# Mutating a minibinder against a gammaproteobacterial acetyltransferase

The target is an acetyltransferase from Gammaproteobacteria.

Target sequence: MSKVMIVGASGFGKEVAWLCKRLGRTVLGFLDDNPKLKDGSFYELPVLGSTSDWHQYEECEFVVAIGAPRVRKKIVESMRKLGKPQFATLIDPSAQIDCDVTVIGEGTVICSGAVCTADVKIGTHVVINKLCSIGHDVNICDYVTLAPMVMLGGHVEVQSGVEVGASAAVRQGCTLSVGSMIGMGSVVLKDTQVNEVVLGNPAKHYKWTEDFYA

Starting binder sequence: SIKEEIKEQIEISEKGAEIGIKALKRIIANGKPEEDKRHVIAYLESLIKNLKELKELLKELEEGKDDN

All structures and binding effects described here come from computation, not from measurement.

## The two helices and their connecting loop

Step 1 tries A23G+L47I, which makes for a far worse predicted binder. In the parent sequence, A23 on helix 1 grazes target V194 and D211, and L47 on helix 2 grazes target Q193. The variant has no reliable pose. Glycine and β-branched isoleucine both favor helices less than the residues they replace, so the cost may lie in the binder's own structure.

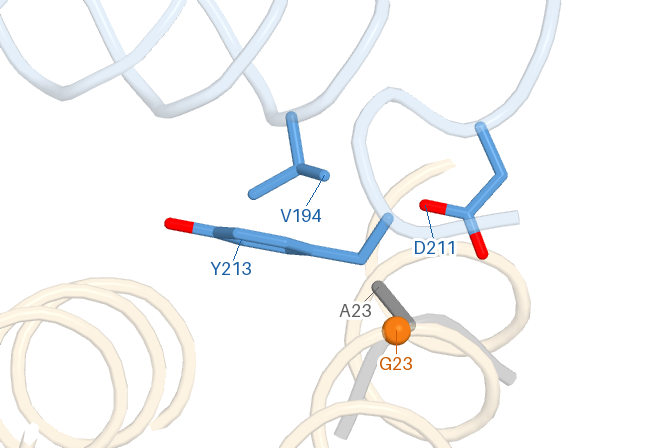
A23G near target V194, D211 and Y213, with the old side chain gray, the new one orange and target residues blue. Each close-up shows one of several predicted models, with close polar atoms joined by dashes; the discussion ignores those that don't recur across predictions.

Carrying I2K+I19V+K32E+Y43S in step 2, the binder is predicted to bind better than its parent. Position 2 has no lasting target contact either way. V19 keeps target N195 and W208 but loses V194. In the loop, K32 paired with target E77 while sitting near the like charge of K73, and E32 reverses that arrangement, still touching target Y213. S43 gives up tyrosine's hydrogen bond to target Q193 and only skims the surface.

Elsewhere, binder N30 gains a hydrogen bond to the target's Y213 backbone, V40 reaches target V194 and L47 settles against target Q193, while I12 loses target W208. Smaller side chains may let the helices seat differently, though no single mutation can be credited. All four enter the parent sequence.

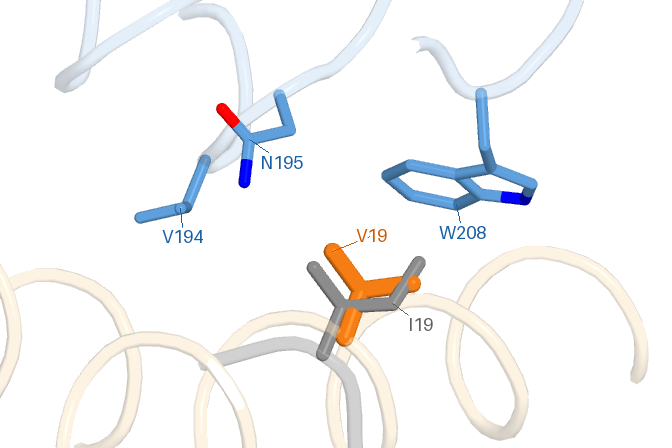
I19V with target V194, N195 and W208.

My read on step 3, E32K+V40M, is probably a large loss in predicted affinity. The parent's E32 pairs with target K73, and its V40 nestles against target V178 and V194, but the variant finds no dependable placement. The starting binder docked with lysine at 32, so suspicion leans toward methionine crowding a spot suited to valine.

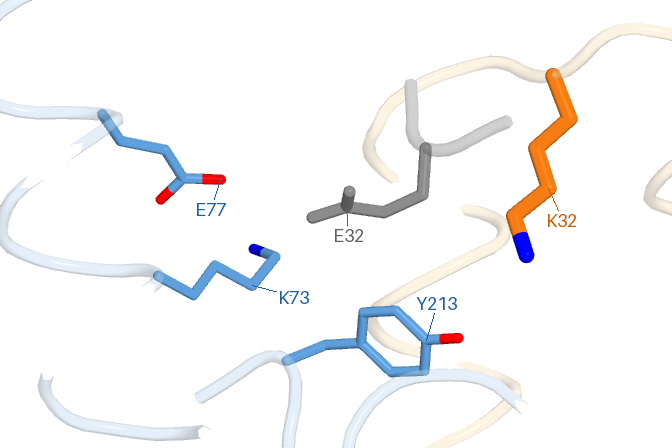
E32K with target K73, E77 and Y213, the variant overlaid on the parent's pose.

## Around the target's C-terminal tail

Following R26Q+E32N in step 4, the target is expected to be bound far more weakly than by the parent. Q26 on helix 1 still touches target D211 and Y213, but loses arginine's salt bridge to D211 and its contact with A214. N32 keeps target Y213 and drops the bridge to K73. Neutral amides cannot replace charge pairs, although this step cannot say which loss matters more.

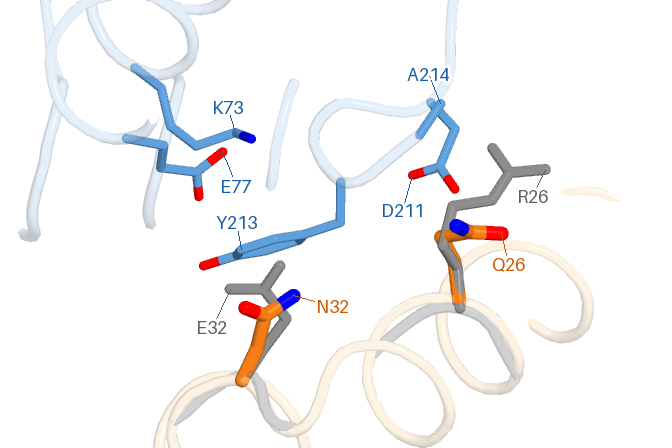
R26Q+E32N with target K73, E77, D211, Y213 and A214.

In step 5, I12V+R26F gives a much poorer binder in the model. The pose itself changes. V12 leaves target H205 for A169, R171, V187 and L189, while F26 lies against target S94, G113 and L131. Phenylalanine cannot pair with target D211, so the binder may have lost an anchor for its original site.

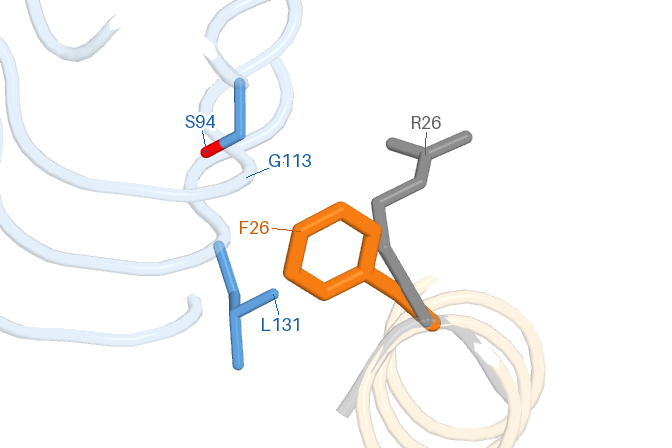
R26F with target S94, G113 and L131, the parent overlaid on the new pose.

With R26Y+N30H+E32F+H39F in step 6, the binder is computed to bind far worse than the parent. These mutations replace the salt bridges to target D211 and K73, the hydrogen bond from N30 to the target's Y213 backbone, and the one from H39 on helix 2 to target E157. No convincing pose emerges, plausibly because the new rings cannot reproduce that polar pattern.

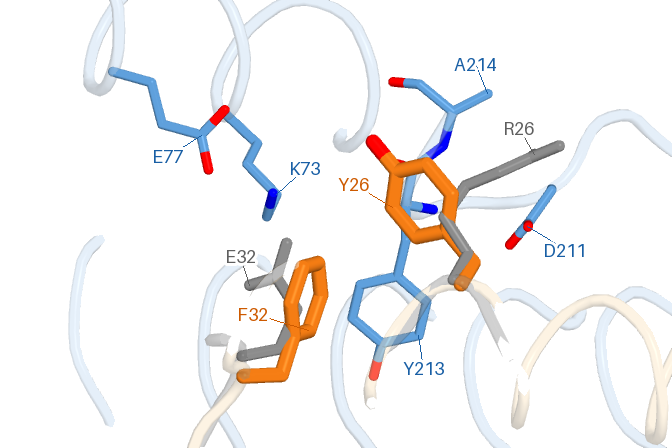
R26Y+E32F with target K73, E77, D211, Y213 and A214, the variant overlaid on the parent's pose.

For step 7, I12V+I27V+D36S+V40I, the prediction is a steep drop in affinity. Yet V12 still meets target H205, V27 meets target Y213, and I40 meets target V178 and V194. The clearest change is on helix 2, where D36 hydrogen-bonds to target S160 and Y213, but S36 keeps only the bond to Y213. That loss may add to subtler changes in fit, since keeping a neighbor does not guarantee equally good packing.

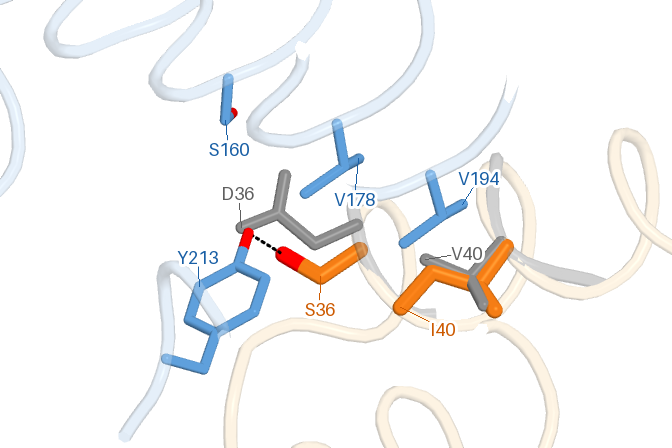
V40I+D36S with target S160, V178, V194 and Y213.

## The helices beside target Q193, V194 and W208

After I12W+V19Y+A23S+L47I in step 8, the model expects the target to be held far less well. In the parent, I12 rests on target H205, V19 on target N195 and W208, and L47 on target Q193, while A23 brushes the surface around target V194. The variant cannot be placed with any certainty. Two large aromatics on the contact face of helix 1 may leave too little room for docking.

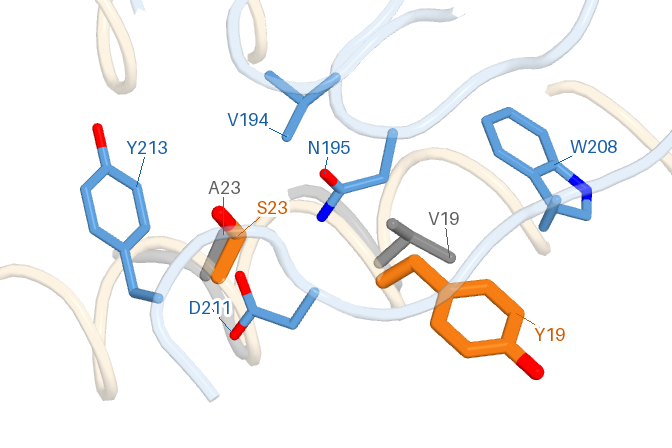
V19Y+A23S with target V194, N195, W208, D211 and Y213, the variant overlaid on the parent's pose.

Step 9, K15Y+S43L, makes for a far weaker predicted binder. The flexible K15 of helix 1 lies along target W208, and S43 lightly touches target S177, Q193 and V194. The variant has no trustworthy pose. Size alone is a poor explanation at 43, where the starting binder accommodated tyrosine. Leucine's branched shape, its missing hydroxyl or the rigid ring at 15 could each contribute.

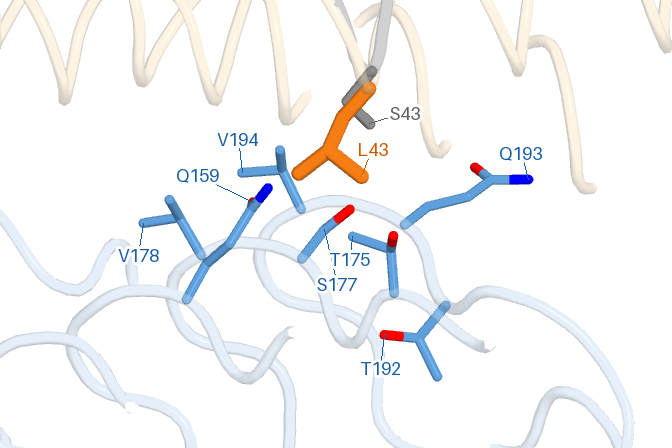
S43L with nearby target residues including S177, V178, Q193 and V194, the variant overlaid on the parent's pose.

Carrying S13N+A17L in step 10, the binder is predicted to outperform its parent. Neither helix 1 position holds a steady target contact before or after. The new contacts appear on helix 2, where S43 hydrogen-bonds to the target's V194 backbone and S46 to target Q193. The mutations may adjust how the helices sit together, but the contacts do not reveal how. Both join the parent sequence.

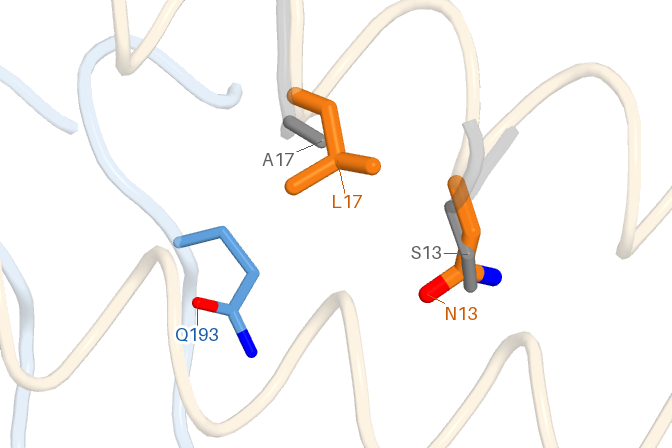
S13N+A17L, with target Q193 shown.

## From target E157 and S160 across to H205

I read step 11, D36W+H39R, as a probable large loss in modelled affinity. W36 spreads over target K73, S160, F212 and Y213, keeping a hydrogen bond to S160 but losing the one to Y213. R39 turns histidine's hydrogen bond with target E157 into a salt bridge and still touches target Q159. Meanwhile, binder R26 loses contact with target Y213. The added bulk may disturb the fit around that tyrosine by more than the new contacts repay.

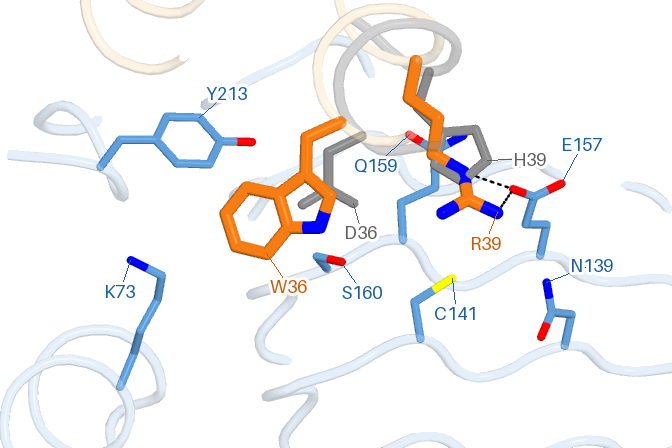
D36W+H39R with nearby target residues including K73, E157, Q159, S160 and Y213.

Following I12F+R26A+I27D+N30S in step 12, binding is expected to fall far below the parent's. No clear docking arrangement remains. Alanine cannot make R26's salt bridge to target D211, aspartate puts a charge where I27 meets target Y213, and serine may be too short for N30's bond to the target backbone. Phenylalanine also adds bulk beside target H205. Much of helix 1's grip is altered at once, so the causes cannot be separated.

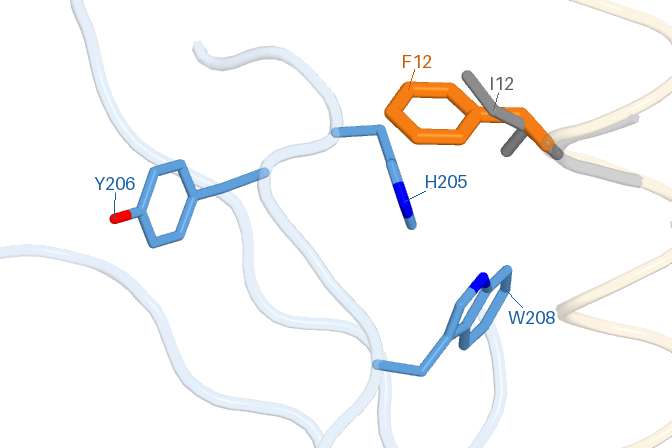
I12F with target H205, Y206 and W208, the variant overlaid on the parent's pose.

In step 13, I12T+K15L+D36L+L47W yields a much worse binder by prediction. The parent's I12, K15 and L47 lie against target H205, W208 and Q193 respectively, but the variant's position is unresolved. Leucine at 36 cannot hydrogen-bond to target S160 or Y213, which is one likely cost. Less hydrophobic surface at 12 and extra bulk at 47 may be others.

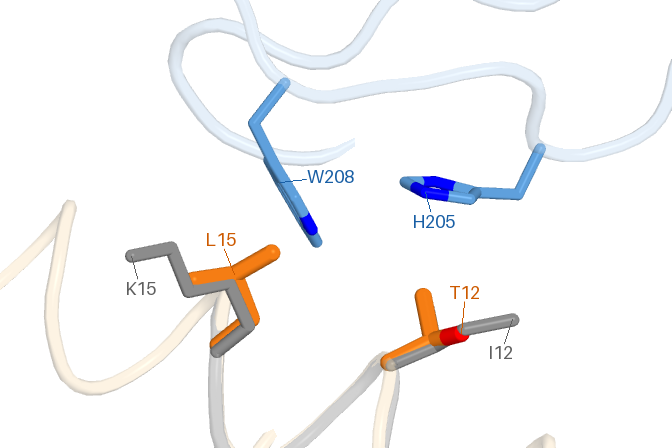
I12T+K15L with target H205 and W208, the variant overlaid on the parent's pose.

## The edges near target D211, Q193 and K73

With K22E+N50D in step 14, the binder is modelled to bind worse than the parent. Position 22 on helix 1 only grazes target D211 before and after, but now carries the same charge as that aspartate. D50 on helix 2 loses asparagine's faint contact with target Q193. The hydrogen bonds from binder S43 and S46 also disappear, suggesting that peripheral changes can shift the nearby interface.

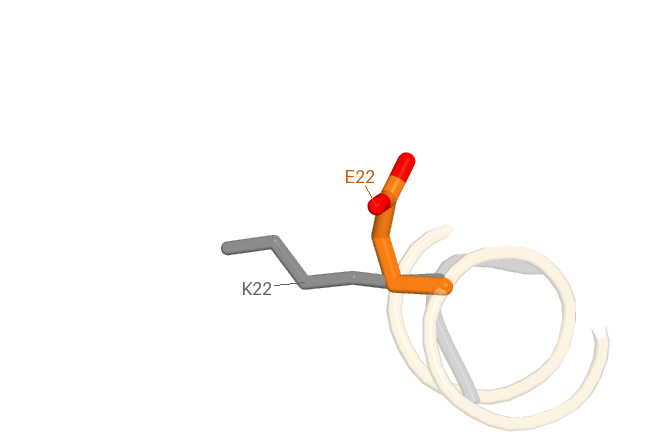
K22E, with no target residue close enough to be drawn.

My read on step 15, E32Q+L47M, is probably no real difference in predicted affinity. Q32 keeps target Y213 while losing both the salt bridge to K73 and the unfavorable proximity to E77, effects that may cancel. M47 touches target Q193 as leucine did. Unless methionine is compensating, the charge at 32 looks dispensable, which points toward R26Q or asparagine's shorter reach in step 4. The parent sequence is retained.

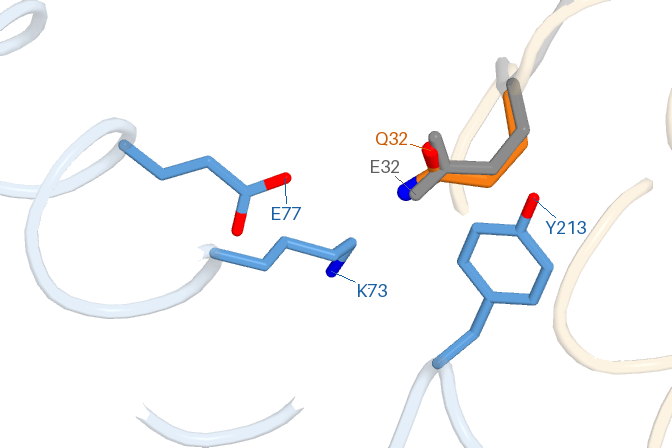
E32Q with target K73, E77 and Y213.

After K22H+D36N+S46P+N50D in step 16, the target is predicted to be bound far more poorly. No reliable pose is found. Proline removes S46's hydrogen bond to target Q193 and probably distorts helix 2. Asparagine changes the hydrogen-bonding pattern that D36 offers target S160 and Y213, while positions 22 and 50 had only glancing contacts. Proline is the natural suspect, but it is not tested alone.

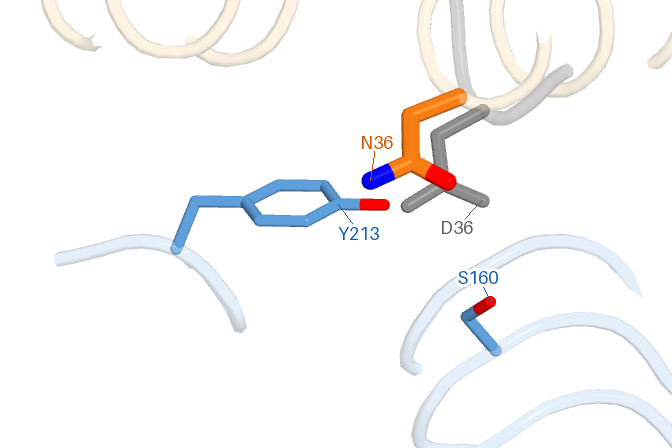
D36N with target S160 and Y213, the variant overlaid on the parent's pose.

## The interface as a whole

The best design is the sequence from step 10, carrying I2K+S13N+A17L+I19V+K32E+Y43S. It is predicted to bind far better than the starting binder, with a well-defined modelled interface.

Final binder sequence: SKKEEIKEQIEINEKGLEVGIKALKRIIANGEPEEDKRHVIASLESLIKNLKELKELLKELEEGKDDN

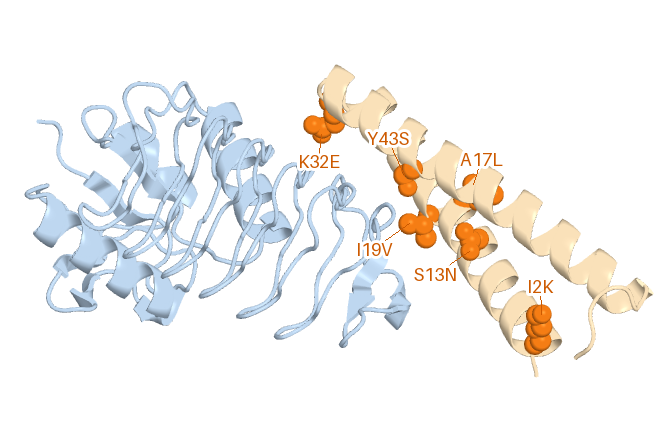
The final complex, with the target pale blue, the binder pale orange and side chains that differ from the start as orange spheres.

Because every step combines mutations, the preferences at single positions are inferences. Around the target's tail, the predictions favor arginine at binder position 26 for target D211, hydrophobic isoleucine at 27 against Y213, and asparagine at 30 for the Y213 backbone. They also favor a compact aspartate at 36 that bonds to both target S160 and Y213. Position 32 appears to accept glutamate or glutamine.

Along helix 1, they favor I12 against target H205, K15 along target W208, V19 against target N195 and W208, and a small alanine at 23. On helix 2, they favor H39 for target E157, V40 for target V178 and V194, serines at 43 and 46 for hydrogen bonds around target Q193 and V194, and leucine or methionine at 47. N13 and L17 are worth keeping together despite lying off the interface.

The predictions argue against bulky aromatics on the contact face, glycine or proline within the helices, added negative charge at 22 and 50, and combinations that give up the polar contacts of R26 or D36.